# Side-chain replacements in a minibinder against a Lachnospiraceae minor capsid protein

A proline-rich stretch of protein is an awkward thing to grip. Its rings offer nonpolar surface but no backbone NH donors, so a partner must match their shape and find hydrogen bonds on carbonyls or neighbouring side chains. The site here, on a minor capsid protein from Lachnospiraceae, combines such an N-terminal stretch with nearby strands bearing aromatic and charged groups. All structures and binding outcomes below are computed predictions, with no measurement behind them.

Target sequence: MVIPKPPIETLVDEMVYEQITEKDDYQRPMYAAPVTISNVRIDRTTKYSYTSGGRDILYNAVIFCYSGMTTPLQDFITESRVTFDGQEHIITNVLKNHEPYSDAIYSIELEVV

Starting binder, 89 residues: SGQYMVEFAKEQLEEVKKLNIPKKENLVKILEAYIKLWEEIVELFSSEKEINAKIFQAHHEFYKAIAAGYPKDKVDELYKKVKKKVLGQ

Modelled complex:
């Protein structure tokens, strides 16, 4: 490990992850069994994108996961479902951050709506 | 409660100093800057929840700088920029 991780005390959140598997006959998403994921940090801030036609929501939250701290660390996939605060969210973007000088995962950021 | 996190960060810095990595001096200088900011956060706030949020935000900003290869001679500018963002100054 080259870059220190945040203190475990800041990773106060928990979520339930349900990986998208396939869609049913009506093109509705189907999900794998739920997995409880501990030691994440959820930034509950809506981000907007501005265009000449107005503003759009890019995400309603970002979920920060850290290798070696978030358990279990999943291979998160867009369109999968996460539940926190009693509400379901959809992952719209997965950003993987790596350690310098290697392919090791440092953290994963999940943008959700 | 935040003083524990500052002491933990100082221990991590000492471990980083032992590494054999390229541009270690750059990483060490950036880590010294964010420990300084964490100390200020702990001094300025009393709510554990607020301290944790600001420490996390500061960490994330310094991580982005490390990942971008921020040069050590500009770390004072980085510190001021992150401090303004985290503390609203």
């Amino acid at each position: 490990m080259v870059i220190p991780k945040p203190p475990i005390e800041t990773l106060v959140d928990e979520m339930v992850y349900e990986q998208i598997t396939e869609k049913d006959d009506y093109q509705r998403p189907m999900y794998a069994a739920p997995v409880t994921i501990s030691n994440v940090r959820i930034d509950r801030t809506t981000k907007y994108s501005y265009t000449s036609g107005g503003r759009d929501i890019l995400y309603n939250a970002v979920i920060f996961c850290y290798s070696g701290m978030t358990t279990p660390l999943q291979d998160f996939i867009t369109e999968s479902r996460v539940t926190f605060d009693g509400q379901e969210h959809i992952i719209t973007n997965v950003l993987k951050n790596h350690e310098p000088y290697s392919d090791a995962i440092y953290s994963i950021e999940l943008e959700v709506v | 409660s935040g003083q524990y996190m500052v002491e933990f960060a100082k221990e991590q810095l000492e471990e980083v100093k032992k590494l054999n990595i390229p541009k270690k001096e750059n990483l060490v200088k950036i880590l010294e800057a964010y420990i300084k900011l964490w100390e200020e956060i702990v001094e300025l706030f009393s709510s554990e929840k607020e301290i944790n949020a600001k420490i996390f935000q500061a960490h994330h900003e310094f991580y982005k700088a490390i990942a971008a290869g921020y040069p050590k001679d500009k770390v004072d500018e980085l510190y001021k920029k992150v401090k303004k963002k985290v503390l609203g100054q």

In the starting model, binder helices 1 and 2 and the loop between them follow the target's V2 to E9, while helix 3 spans the prolines and the strands. Replacements always refer to the binder. Each round is compared with the parent sequence, meaning the best design so far.

## Round 1: N52L, Y63F, A67Q

Modelling N52L, Y63F and A67Q against the target places the variant far above the parent sequence. All three lie in helix 3. L52 trades a hydrogen bond to the target's E9 backbone for contact with E9 and T10. F63 keeps tyrosine's contacts with target I3, N97 and Y106, suggesting the hydroxyl is dispensable. Q67 reaches further than alanine and hydrogen-bonds to target N97. All three carry forward, their individual shares unknown.

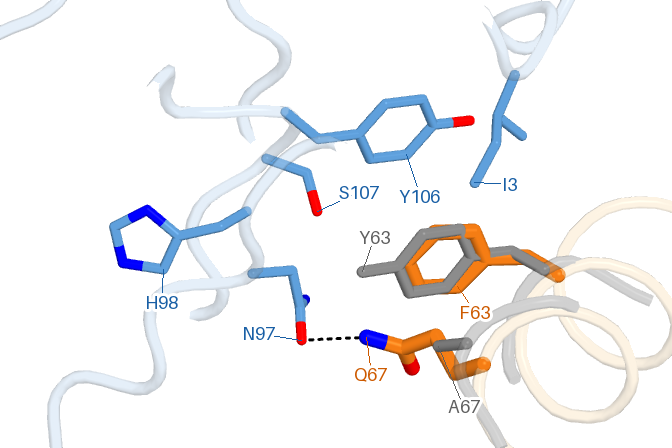
Y63F and A67Q near target I3, N97 and Y106, with old side chains gray, new ones orange and target residues blue. Throughout, dashed lines are the polar contacts of just the one model drawn; the description keeps to bonds found in a majority of the models.

## Round 2: Q12I, I55W, F56M

Flagging Q12I, I55W and F56M: predicted to be much looser than the parent sequence. In helix 3, F56 lies against target P6, T10, R41, F64 and Y66, and methionine holds none of these. W55 adds target P6 to its P7 contact, while I12 in helix 1 loses target P4. The binder shifts and sheds other contacts, plausibly because a broad ring has gone and its neighbour has grown. The parent stays.

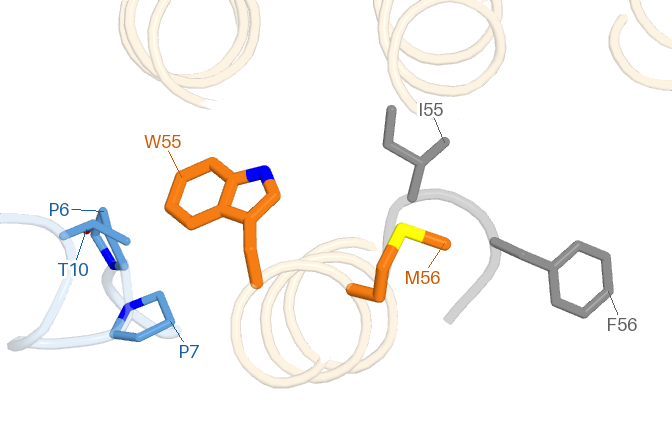
F56M and I55W near target P6, P7 and T10, with the old binder laid onto the new pose.

## Round 3: I55L, F56Y, H59W

For I55L, F56Y and H59W, the predicted outcome is a large loss of affinity. The model cannot place this helix 3 variant reliably, so its contacts are unknown. In the parent, H59 touches target K5 and P6 and hydrogen-bonds to Y106 and the P4 backbone. A bulky indole there, or an added hydroxyl at 56, may not fit. The set is dropped.

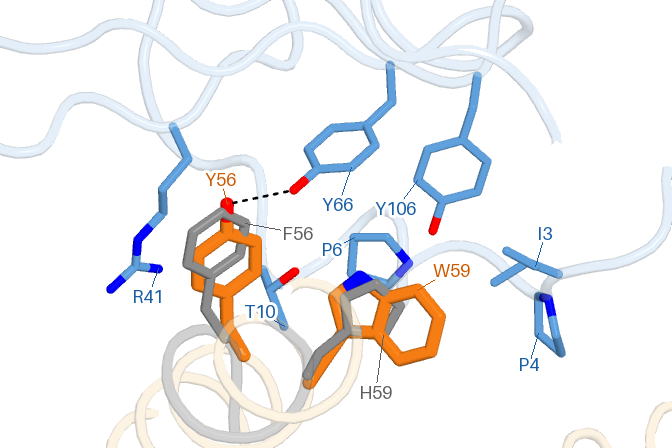
F56Y and H59W with target P4, P6, R41, Y66 and Y106.

## Round 4: F8Y, E11K, I35V

The takeaway for F8Y, E11K and I35V is that predicted binding improves. F8 in helix 1 has no stable contact, whereas Y8 meets target P7 and hydrogen-bonds to the K5 backbone. Tyrosine suits such a stretch, offering a ring for proline and a donor for a carbonyl. Positions 11 and 35 (helices 1 and 2) stay off the interface, and binder H59 loses its bond to target P4. Y8 is the likeliest contributor, and all three enter the parent sequence.

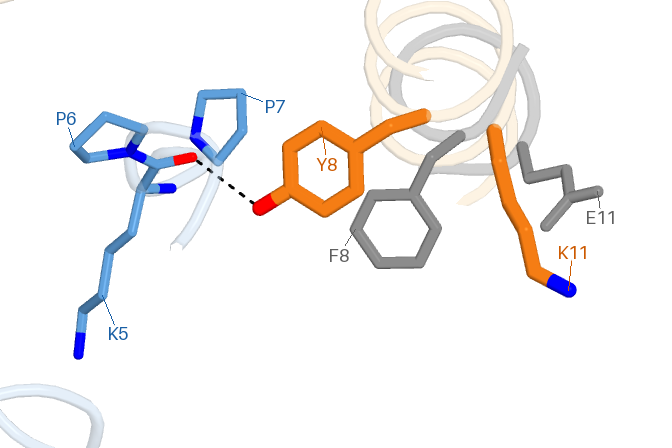
F8Y and E11K with target K5, P6 and P7.

## Round 5: Y4W, M5F, A53T

With Y4W, M5F and A53T, the prediction comes out about level with the parent sequence. In helix 1, F5 adds target E9 to its P7 contact, but W4 only grazes the E9 that tyrosine rests against. T53 in helix 3 hydrogen-bonds to target R41, and binder H59 regains its bond to target P4. These extra contacts bring no clear benefit, and the parent is kept.

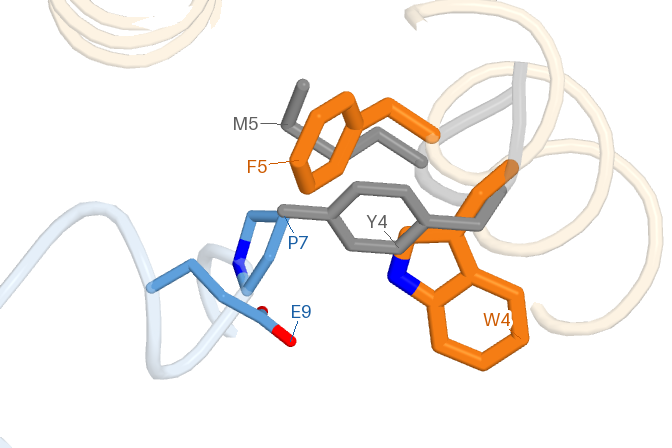
M5F and Y4W beside target P7 and E9.

## Round 6: L19A, L27V, H59R

L19A, L27V and H59R are flagged as probably far looser than the parent sequence. No dependable complex emerges. The first two shorten side chains near target V2, which L19 contacts from the loop and L27 brushes from helix 2. Arginine replaces a compact ring with a long cation beside target K5. Either kind of change could be responsible, and none is retained.

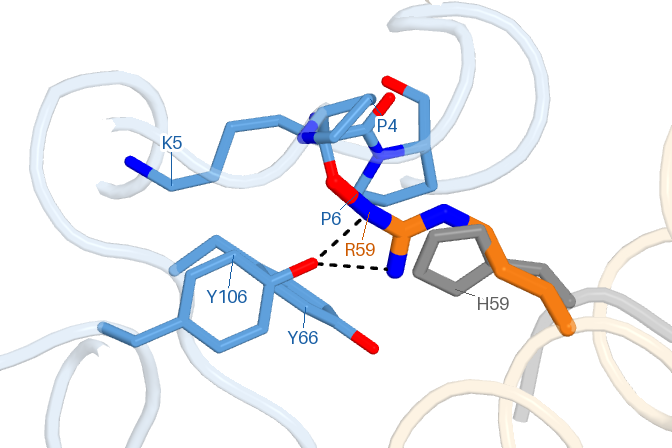
H59R with target P4, K5, P6, Y66 and Y106.

## Round 7: M5L, I51L, P71D

M5L, I51L and P71D give a predicted gain of affinity. L5 keeps methionine's contact with target P7, while position 51 in helix 3 and position 71 in a loop remain off the interface. Binder I21 picks up target V2. The contacts explain little here, though an indirect effect on the binder's fold is possible. All three carry forward.

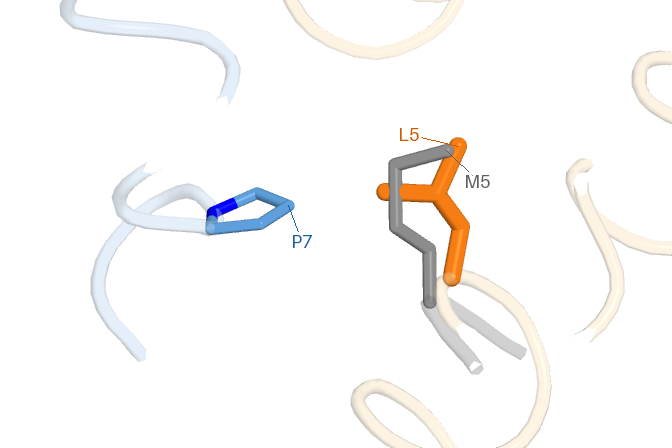
M5L beside target P7.

## Round 8: I21V, L52M, F56I

For I21V, L52M and F56I, expected binding deteriorates sharply. I56 still meets target P6, T10 and R41 but loses F64 and Y66, suggesting that a short, branched chain cannot span what the phenyl ring covers. In the loop, V21 swaps target V2 for Y101. M52 keeps leucine's contacts, making it the least likely cause. The parent stands.

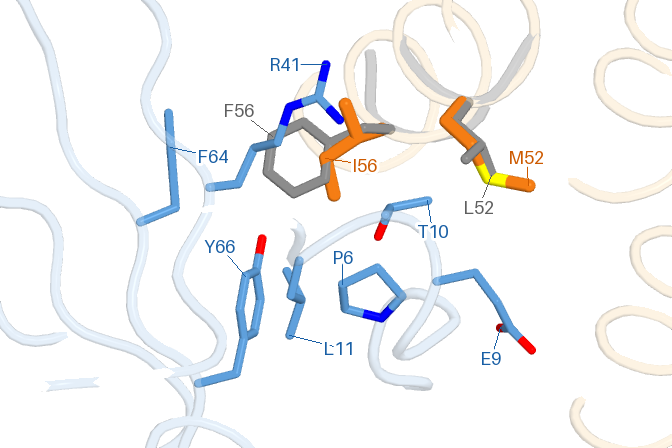
F56I and L52M with target P6, E9, T10, R41, F64 and Y66.

## Round 9: Y8W, H60M, F63R

Modelling places Y8W, H60M and F63R below the parent sequence. W8 lies along target K5, P6 and P7 without tyrosine's backbone hydrogen bond. In helix 3, M60 keeps histidine's contact with target F64. R63 forms a salt bridge with target E109 and retains Y106, but gives up I3 and N97, and binder V16 loses target P4. The ion pair apparently cannot repay these losses, and the set is discarded.

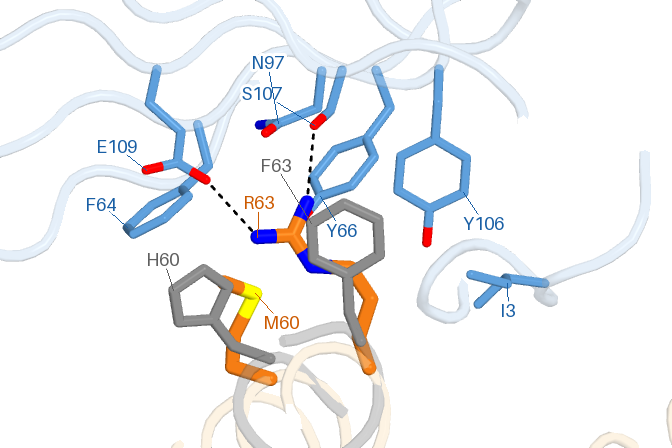
F63R and H60M with target I3, F64, N97, Y106 and E109.

## Round 10: L31F, L52G, F63W

The flag on L31F, L52G and F63W reads probably much looser than the parent sequence. F31 in helix 2 still meets target P4. G52 loses target E9 and only skims T10 and R41, and glycine may also loosen the helix. W63, like arginine, loses target I3. Binder V16, I21 and I66 release target P4, V2 and I3 respectively, despite new contacts with target M1 and T10. Nothing carries forward.

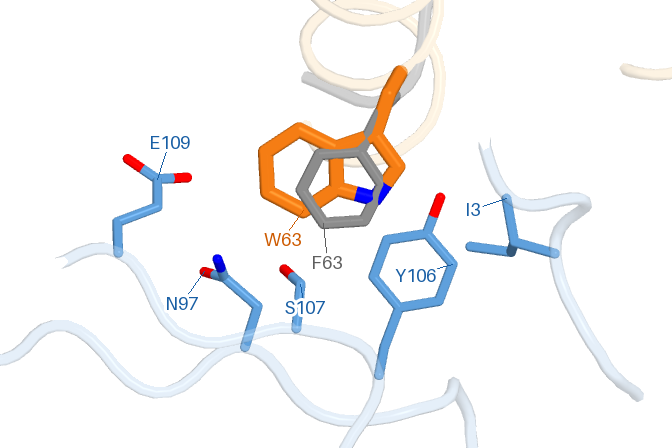
F63W with target I3, N97, Y106 and E109.

## Round 11: W38V, H59Q, H60M

The predicted result of W38V, H59Q and H60M is a large loss of affinity. The binder's placement is too uncertain to read. The set removes three rings: W38 of helix 2 from target P7, H59 from P6 and Y106, and H60 from F64. Glutamine can hydrogen-bond but may not reproduce histidine's shape. The parent is unchanged.

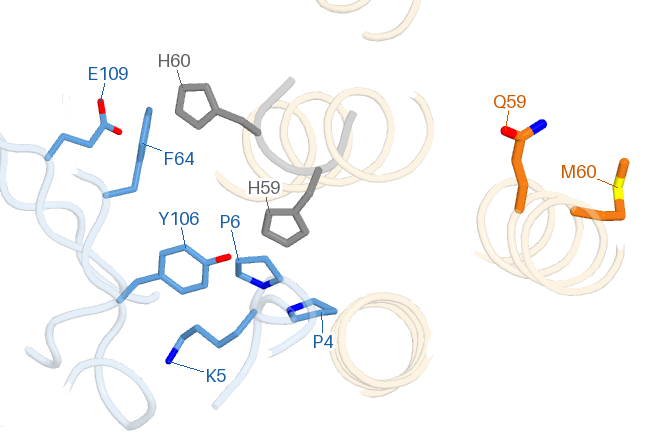
H59Q and H60M near target P6, F64 and Y106, with the variant laid onto the earlier design's pose.

## Round 12: W38I, H59K, I66Y

Here is the takeaway for W38I, H59K and I66Y: modelled binding deteriorates greatly. K59 runs along target P4, K5 and P6 and bonds to the P4 backbone, but lacks histidine's bond to Y106. I38 loses target P7, while binder Y66 in helix 3 keeps target I3. Binder Y8 loses target P6, and its K5 bond passes to binder Q12. Positions 59 and 38 are the likelier causes, and the parent stays.

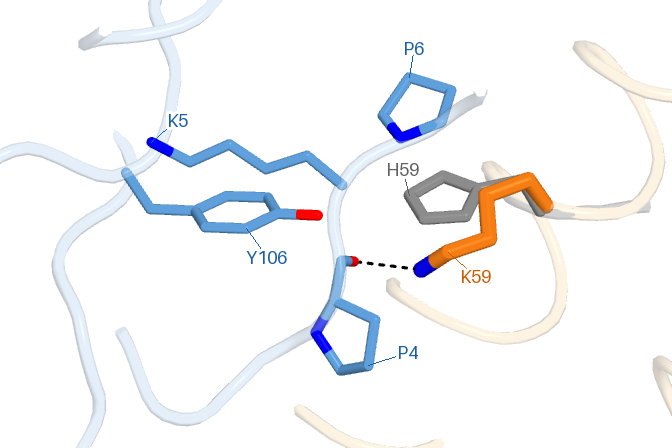
H59K with target P4, K5, P6 and Y106.

## Round 13: K29A, Y34K, I66Y

The calculation puts K29A, Y34K and I66Y above the parent sequence. In helix 2, position 29 makes no contact, and position 34 goes from brushing target K5 to brushing P4. Binder Y66 again holds target I3, so this replacement is tolerated in different company. Elsewhere, binder Q12 bonds to the target's K5 backbone, I21 gains target Y101 and I55 gains target T10. The benefit may come from better overall seating. All three are kept.

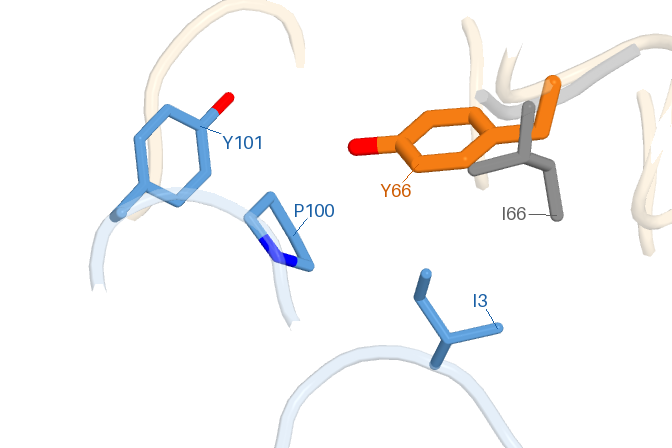
I66Y near target I3, P100 and Y101.

## Round 14: L27V, W38Y, F56V

Flagging L27V, W38Y and F56V: probably far looser than the parent sequence. V56 loses target F64 and Y66 just as isoleucine does, again pointing to insufficient reach. Y38 loses target P7, and V27 remains marginal. Binder Y66 gains target P100, but binder I21 loses target Y101 and P22 loses its backbone bond to that residue. The set is dropped.

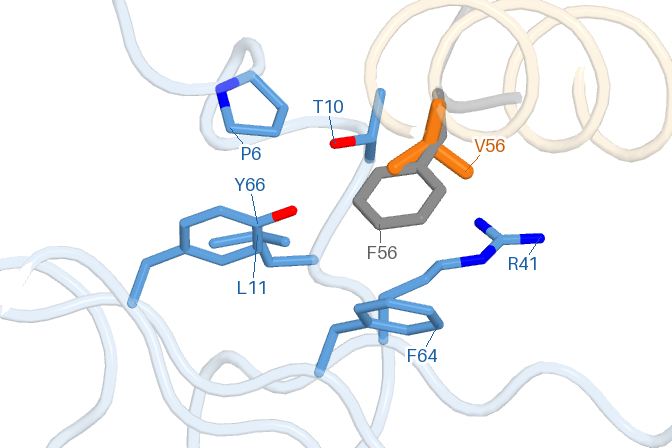
F56V with target P6, T10, R41, F64 and Y66.

## Round 15: I21N, L52Y, H59Y

I21N, L52Y and H59Y bring a large predicted loss of affinity. Y59 keeps histidine's contacts and adds target P4 and Y66, while Y52 keeps target E9 and T10. Polar N21, however, leaves target V2 and Y101 for M1. Binder L19 also loses V2 and P22 loses Y101, although K23 now meets it. The rearranged loop may be the cost, or the larger ring at 59 may strain the fit. The parent remains.

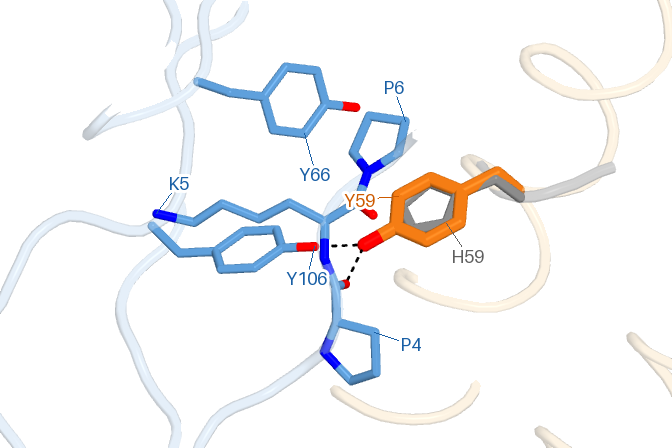
H59Y with target P4, K5, P6, Y66 and Y106.

## Round 16: W38F, L52K, Q67K

With W38F, L52K and Q67K, predicted binding holds roughly steady. K52 keeps target E9 and T10, presumably through its methylene chain, and bonds to the E9 backbone. K67 preserves the bond to target N97, and binder F56 gains target L11. F38 loses target P7, so that contact seems expendable and probably does not alone explain the earlier losses involving position 38. The parent is retained.

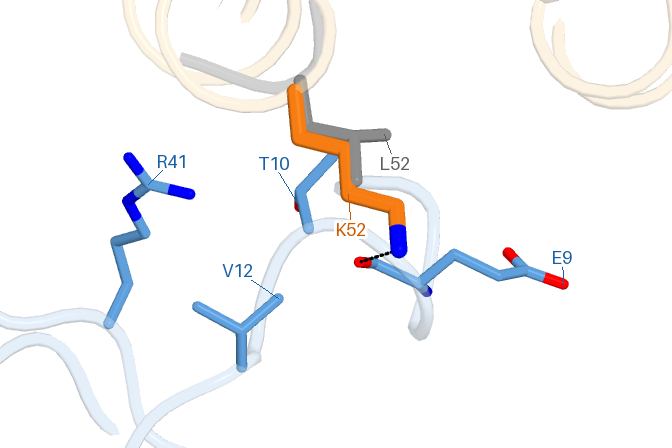
L52K with target E9, T10, V12 and R41.

## The final design and what the target wants

The best design comes from round 13 and combines the replacements of rounds 1, 4, 7 and 13. It is predicted to bind far better than the start, with a confidently modelled interface.

Final sequence: SGQYLVEYAKKQLEEVKKLNIPKKENLVAILEAKVKLWEEIVELFSSEKELLAKIFQAHHEFFKAYQAGYDKDKVDELYKKVKKKVLGQ

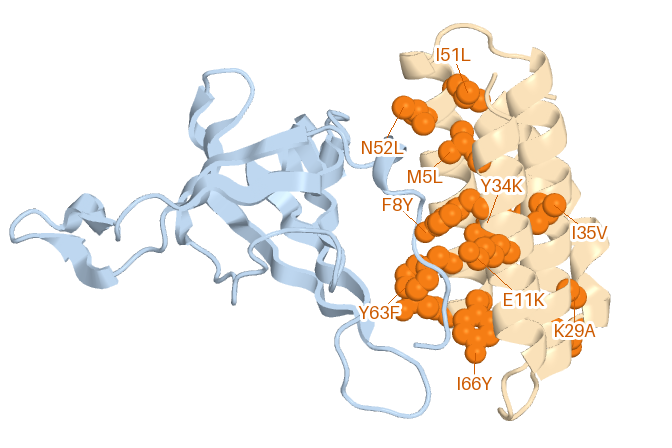
The whole final complex, with the target pale blue, the binder pale orange and side chains that differ from the start shown as orange spheres.

The predictions favor three rings along binder helix 3. Phenylalanine at 56 spans target P6, T10, R41, F64 and Y66. Compact histidine at 59 touches target K5 and P6 while bonding to Y106. Phenylalanine at 63 covers target I3, N97 and Y106. Every set replacing one of these fares worse in the models, though none isolates a single replacement.

Around them, the models favor a side chain able to lie along target E9 and T10 at binder position 52, and a long hydrogen-bonding one at 67 for target N97. Leucine or lysine appears to serve at 52, and glutamine or lysine at 67. Binder L5, Y8, V16, L31 and I55 cover the target's prolines, with Q12 supplying the K5 backbone bond in the final model. Nonpolar binder L19, I21 and P22 hold target V2 and Y101.

The predictions argue against nonaromatic residues at 56, substitutes for histidine at 59, arginine or tryptophan at 63, glycine at 52, and smaller or polar residues at 19 and 21. An added hydrogen bond or salt bridge is no guarantee of better predicted binding, especially when existing close contacts are given up in exchange.